Side-chain substitutions in a minibinder against a Puccinia striiformis protein

The target was the DUF4219 domain-containing protein of Puccinia striiformis.

Target sequence: MADYEAQTGKTNIPLLMETNFLQWSLRMLAYLRHLALSKYVLEPPLLGLAGAAAAAVATKHAEVVHILMNHIHETVFKTVVTPDIAEDPHAIWESIQSRFASASVNNKGRVWLRFM

Starting minibinder sequence: SAFPFSEGLSLDTLKRIIKDAINEFNDIVGDESESPEMTQLMLEALEDYVEALIEYLEEVDVDEFGLFTEGEREALIRRLEILLEAIRAAKAQ

Predicted complex (target, then binder):
Amino acid sequence: MADYEAQTGKTNIPLLMETNFLQWSLRMLAYLRHLALSKYVLEPPLLGLAGAAAAAVATKHAEVVHILMNHIHETVFKTVVTPDIAEDPHAIWESIQSRFASASVNNKGRVWLRFM
Amino acid sequence: SAFPFSEGLSLDTLKRIIKDAINEFNDIVGDESESPEMTQLMLEALEDYVEALIEYLEEVDVDEFGLFTEGEREALIRRLEILLEAIRAAKAQ
């Protein structure tokens, strides 16, 4: 009981579902900023790196992907993570925003995001 | 932008969005177990979200889409400005 609460009490980020997108997004972004990892979801991957620099970036990408995937509910996972983007935290973040950024909660109108 | 909004949002959807934003504000400021640094970062993210929503409402063409009236738009903006003031006051603490 106590250790269960201690493990969940740090930053309470729920598993992403259609009903909690705002809460999830705000808390996930705050958490990633706290870890100094938010740039890997907000900016496209840097291209053309080689050697140790490429390896360091790949490590950071893997860390962020791991964090994101651990906070996505299984019923939503396949709608936002596809094999072609599964190693790209920016693409996963954009996929989630594109899926849920419209405040039309999975209902009538599909609203296309023009920034893409 | 972290929080893009697209055209065509209905009044009911906007009311739900505002309600959710108010609830999240209350959850953030009411969680005394959270570190001050994380609280500030969450309030900053919410501030950005509310600012983006006000900008959307100021620019959407309500007549073209027939979604709600100018009076309703102004009432929604007024609610969000009150929330934005509350967020900024909480960040200053």

All structures and binding effects described here were predicted by computation, and none was measured.

1. The first mutant combined E24K in binder helix 1 with M38E and E44D in helix 2. Glu24 had hydrogen-bonded to target Gln23 and formed a salt bridge with Arg27, Met38 had packed against target Thr11, Ala30, Tyr31 and His34, and Glu44 had made no lasting contact. Computed binding went down relative to the starting design, which was retained. The mutant could not be placed reliably on the target. A positive charge near Arg27 or a carboxylate in the methionine's niche may have been responsible, but the substitutions were not separated.

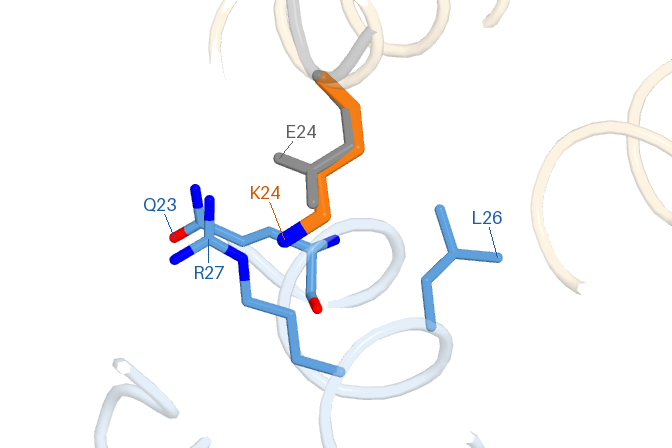
E24K near target Gln23, Leu26 and Arg27, with the old side chain gray, the new one orange and target residues blue. The close-ups each come from a single predicted structure, whose polar contacts are dashed; the discussion ignores those that don't recur across predictions.

2. E37Q and M42I in helix 2 were combined with the loop substitution D63E. Glu37 had hydrogen-bonded to target His34, Met42 had rested on target Arg27, and Asp63 had lacked a steady partner. Predicted affinity increased greatly, and all three were carried forward. In a shifted pose, Ile42 reached target Ala30 as well as Arg27, Gln37 only grazed His34, and binder Ser33 and Glu34 hydrogen-bonded to target Asn12 and Thr11, respectively. The compact isoleucine may have seated the helix better, although no single substitution could be credited.

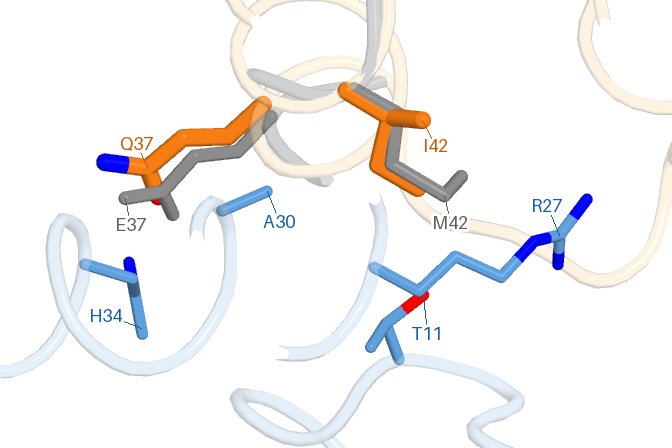
M42I and E37Q with target Thr11, Arg27, Ala30 and His34.

3. E24Q removed the charge from a helix 1 residue that now lay against target Gln23 and Leu26. This mutant was predicted to bind better than the best design so far and replaced it. Gln24 added target Leu22 to those contacts, and a shift in pose brought binder Phe5 onto target Arg110. A neutral amide probably suited the two leucines better than a carboxylate did.

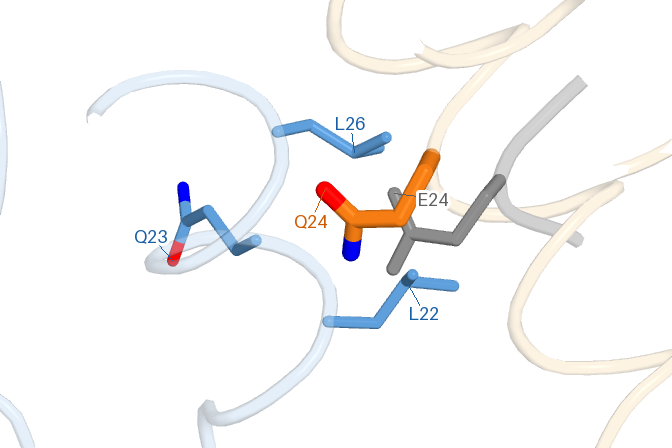
E24Q beside target Leu22, Gln23 and Leu26.

4. F65A truncated a binder loop residue with no persistent target contact. Computed binding went up, and the substitution was kept. Ala65 also lacked a partner, but the pose moved: binder Ala2 gained a backbone hydrogen bond to target Trp93, Phe3 met target Leu29, and Pro4 met target Gln97, while Phe5 left Arg110. The benefit was presumably indirect, arising from the repositioned N-terminal loop.

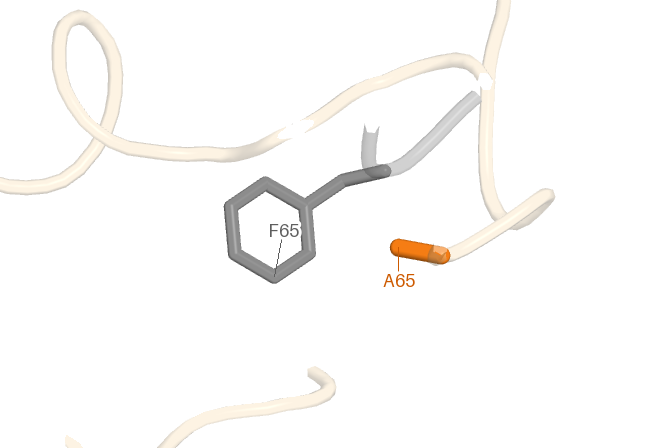
F65A, with no target residue near enough to be drawn.

5. I17F enlarged a helix 1 residue that had only brushed target Ala101. The mutant was inferior by the score to the best design so far and was dropped. Phe17 packed against target Val105 and Trp112, and the displaced binder gained polar contacts with target Arg27 and Asn12. However, binder residues 2 to 4 lost their hold, which apparently outweighed those gains.

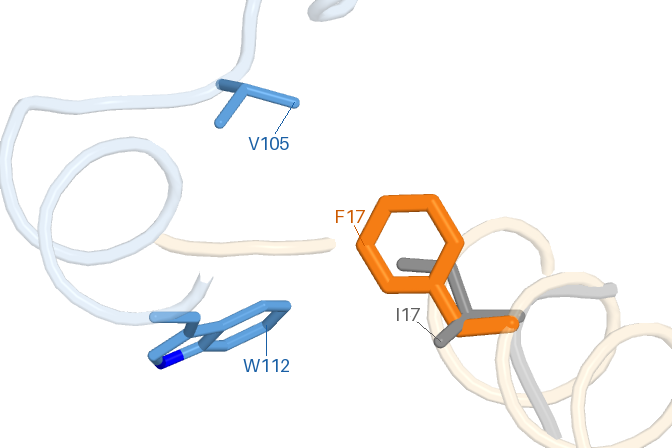
I17F with target Val105 and Trp112.

6. F5I replaced an aromatic residue in the binder's N-terminal loop that had lightly touched target Ala101. Predicted affinity decreased, so Phe5 stayed. Ile5 found no stable partner, and the pose again exchanged the contacts of binder residues 2 to 4 for polar ones with target Arg27 and Asn12. The ring may have helped to position the loop despite its little direct contact.

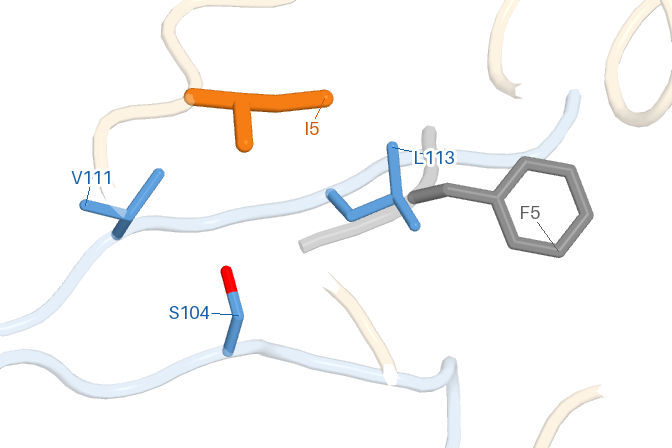
F5I with target Ser104, Val111 and Leu113.

7. E44A removed a helix 2 carboxylate in marginal contact with target Arg33. Computed binding was essentially unchanged, and the substitution was not adopted. Ala44 touched Arg33 just as faintly, suggesting that the glutamate had gained little from the nearby positive charge.

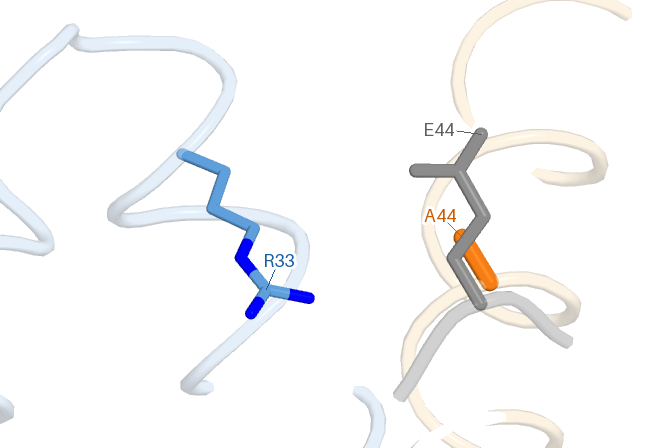
E44A beside target Arg33.

8. A2P altered the binder loop residue that made a backbone hydrogen bond to target Trp93. By the score, the mutant was level with the best design so far, which was retained. Pro2 preserved that bond and packed against target Leu29 and Leu42, while binder Glu34 lost a salt bridge to target Arg27. The gain and the loss may have cancelled.

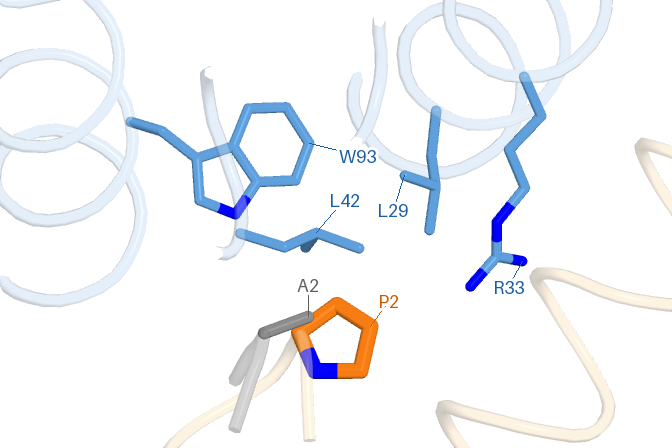
A2P among target Leu29, Arg33, Leu42 and Trp93.

9. D20E and Q24I in helix 1 accompanied L46I in helix 2. On the target, Asp20 had contacted Leu22, Gln24 had contacted Leu22, Gln23 and Leu26, and Leu46 had contacted Leu26. The mutant was predicted to bind far worse and was discarded. It adopted a different pose, in which Glu20 and Ile24 kept the same partners but Ile46 scarcely reached Leu26. Two beta-branched side chains may have fitted poorly around that leucine, though the individual effects were unresolved.

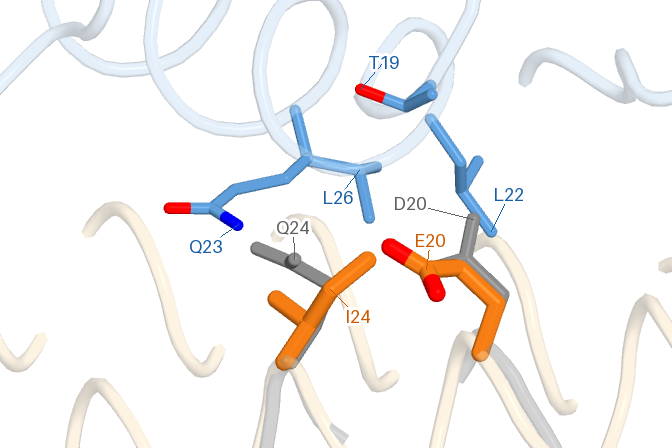
Q24I and D20E with target Thr19, Leu22, Gln23 and Leu26.

10. F3I exchanged the binder loop ring that lay on target Leu29 for a smaller, branched side chain. Computed binding went down, and Phe3 was retained. Ile3 made no sustained contact, and the shifted binder also lost its links to target Trp93 and Gln97. Hydrophobicity alone seemed insufficient to anchor the loop without the ring's reach or shape.

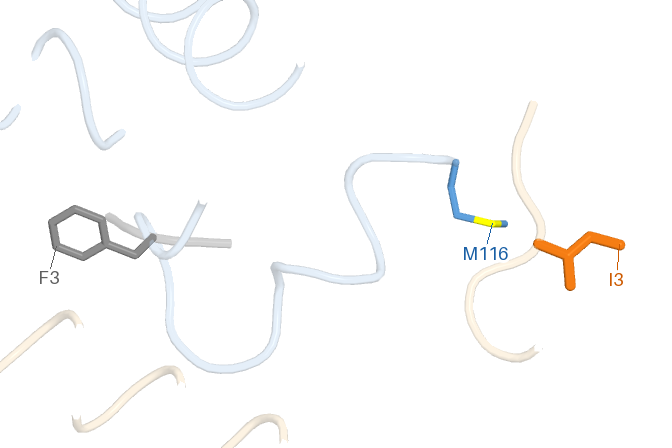
F3I with target Met116.

11. Q24H put an imidazole in helix 1, where glutamine had touched target Leu22, Gln23 and Leu26. The result was inferior by the score, leaving Gln24 in place. His24 kept the first two contacts but lost Leu26, and the salt bridge from binder Glu34 to target Arg27 disappeared. The rigid ring probably followed this surface less well than the flexible amide side chain.

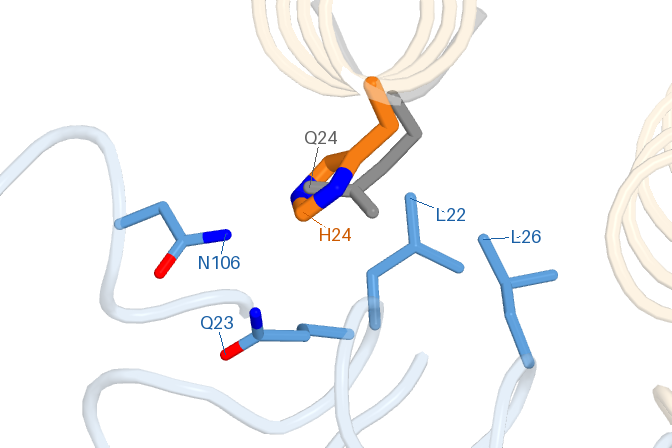
Q24H with target Leu22, Gln23, Leu26 and Asn106.

12. L9I in the N-terminal loop was combined with D20F and L46F in the helices. The original residues had packed against target Ser102, Leu22 and Leu26, respectively. Predicted affinity decreased sharply, and none was kept. Phe46 still met Leu26, but Ile9 and Phe20 only skimmed target Trp112 and Leu22. Binder residues 2 to 4 lost their partners as polar contacts formed with target Arg27 and Asn12. The added bulk may have displaced the binder, but no one substitution could be blamed.

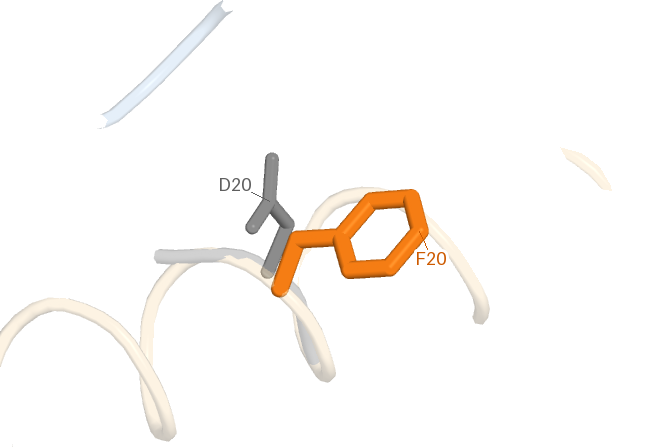
D20F, with no target residue within drawing range.

13. A2V and P4G in the N-terminal loop came with M38L in helix 2. Ala2 had bonded to target Trp93, Pro4 had rested on target Gln97, and Met38 had lain against target Ala30 and His34. This mutant was far inferior by the score and was set aside. Val2 and Gly4 had no steady partners, Leu38 kept only His34, and the shifted pose lost packing on target Ser102 and a salt bridge to Arg27. A more flexible loop and reduced helix packing could both have contributed.

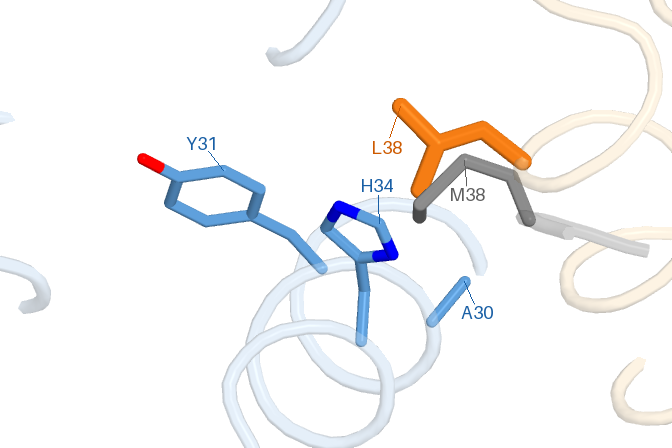
M38L with target Ala30, Tyr31 and His34.

14. P4V changed only the binder loop proline that packed against target Gln97. The mutant was superior by the score and became the best design so far. Val4 packed against the same glutamine, so the contacts did not explain the gain. Valine may have relaxed the backbone while preserving a nonpolar surface.

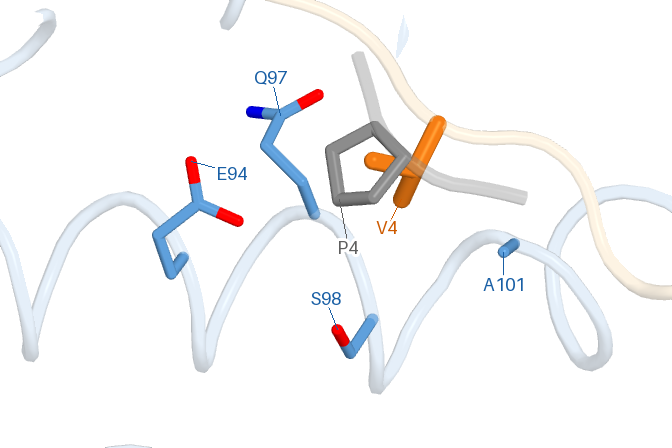
P4V with target Glu94, Gln97, Ser98 and Ala101.

15. A2V was next made alone, at the binder residue with the backbone hydrogen bond to target Trp93. The mutant was predicted to bind worse, and Ala2 remained. Val2 touched target Leu42 but lost the bond. Because alanine and proline had both supported that bond, beta-branching plausibly disturbed its geometry.

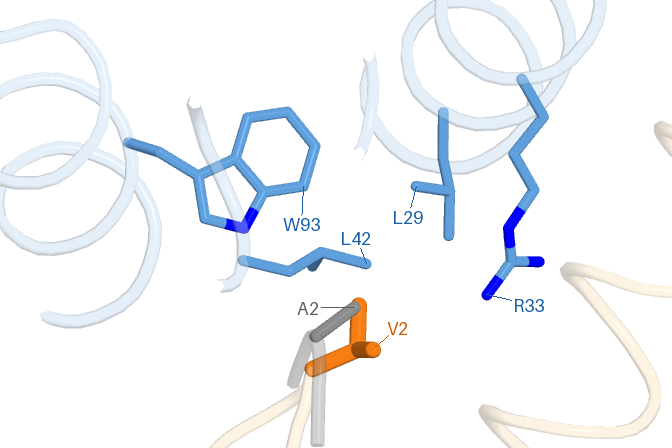
A2V among target Leu29, Arg33, Leu42 and Trp93.

16. K15Q neutralized a helix 1 lysine that had no regular contact with the target. Predicted affinity stayed about the same, and the substitution was not carried forward. Gln15 likewise had no partner, consistent with a position outside the interface.

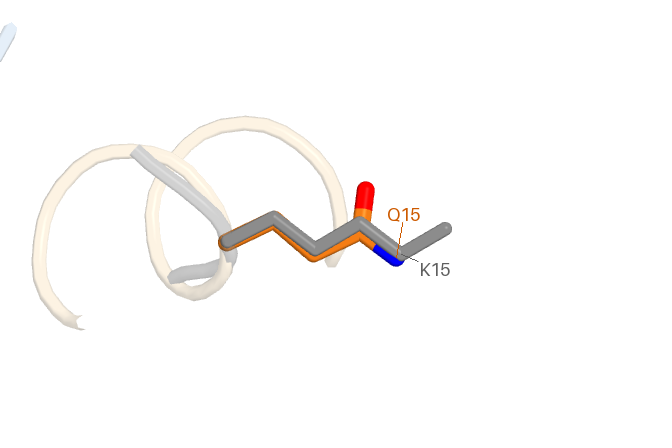
K15Q, with no target residue close enough to show.

17. L9Q introduced a polar side chain at a binder loop position that now only grazed target Ala101. Computed binding held steady, and Leu9 was kept. Gln9 hydrogen-bonded to target Ser102, while binder Asp20 lost contact with target Leu22. The new bond may merely have offset that loss or the cost of desolvating the amide.

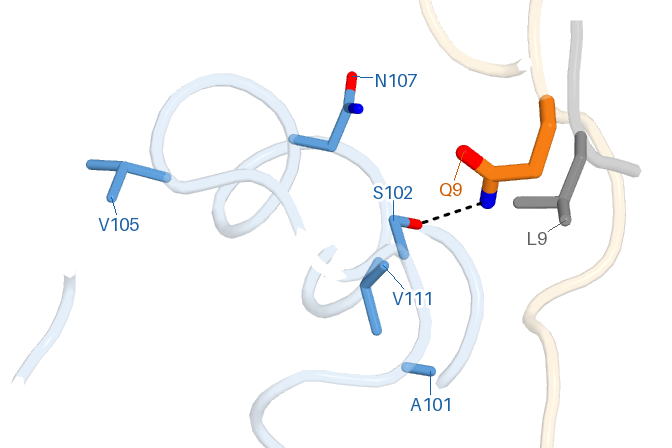
L9Q with target Ala101, Ser102, Val105, Asn107 and Val111.

18. F3A removed the binder loop ring that rested on target Leu29. Computed binding went down steeply, and the mutant was rejected. Ala3 had no lasting contact, the loop released target Trp93 and Gln97, and binder Ala45 left Leu29. New packing against target Tyr31, Val105 and Trp112 in the shifted pose did not compensate. Together with the smaller loss from F3I, this suggested that a large side chain here anchored the loop.

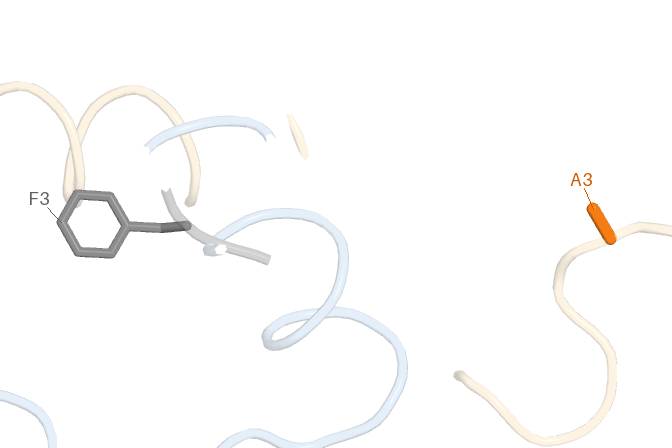
F3A, with no target residue near enough to appear.

The best design overall carried P4V, E24Q, E37Q, M42I, D63E and F65A. It had a confidently modelled interface and was predicted to bind far better than the starting design.

Final sequence: SAFVFSEGLSLDTLKRIIKDAINQFNDIVGDESESPQMTQLILEALEDYVEALIEYLEEVDVEEAGLFTEGEREALIRRLEILLEAIRAAKAQ

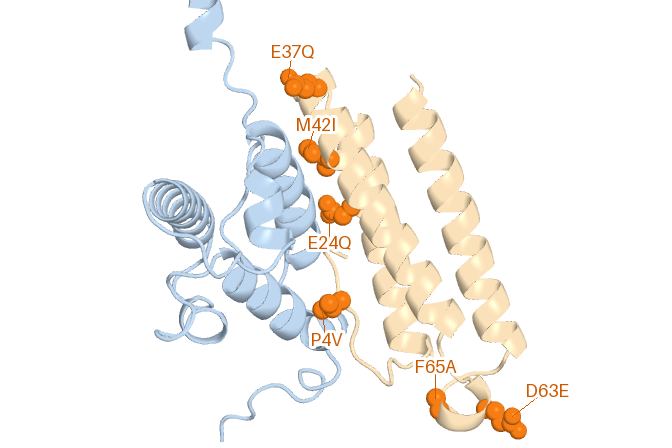
The whole final complex, with the target pale blue, the binder pale orange and side chains that differ from the start as orange spheres.

The predictions favored a binder that covered the target helix from Leu22 to His34 with mostly nonpolar side chains. Binder Met38, Leu41 and Ile42 surrounded target Ala30, while binder Ala45, Leu46 and Tyr49 covered target Leu22, Leu26 and Leu29 between them. At binder position 24, neutral, flexible glutamine was preferred to glutamate or histidine. Polar contacts bordered this patch, although their separate contributions were untested: binder Asp27 and Glu34 paired with target Arg27, Asp48 with target Arg33, and Gln37 with target His34.

The predictions also favored an N-terminal binder loop held against target Leu29, Trp93 and Gln97. This called for alanine or proline at position 2, phenylalanine at 3 and 5, and valine at 4, apparently helped indirectly by alanine at 65. Single substitutions at binder positions 9, 15 and 44 made little difference. The changes to avoid, by these predictions, were the combination that put charges of new sign at 24 and 38, the combinations that placed beta-branched or aromatic residues around target Leu22 and Leu26, and any that dislodged the N-terminal loop, even in exchange for new contacts elsewhere.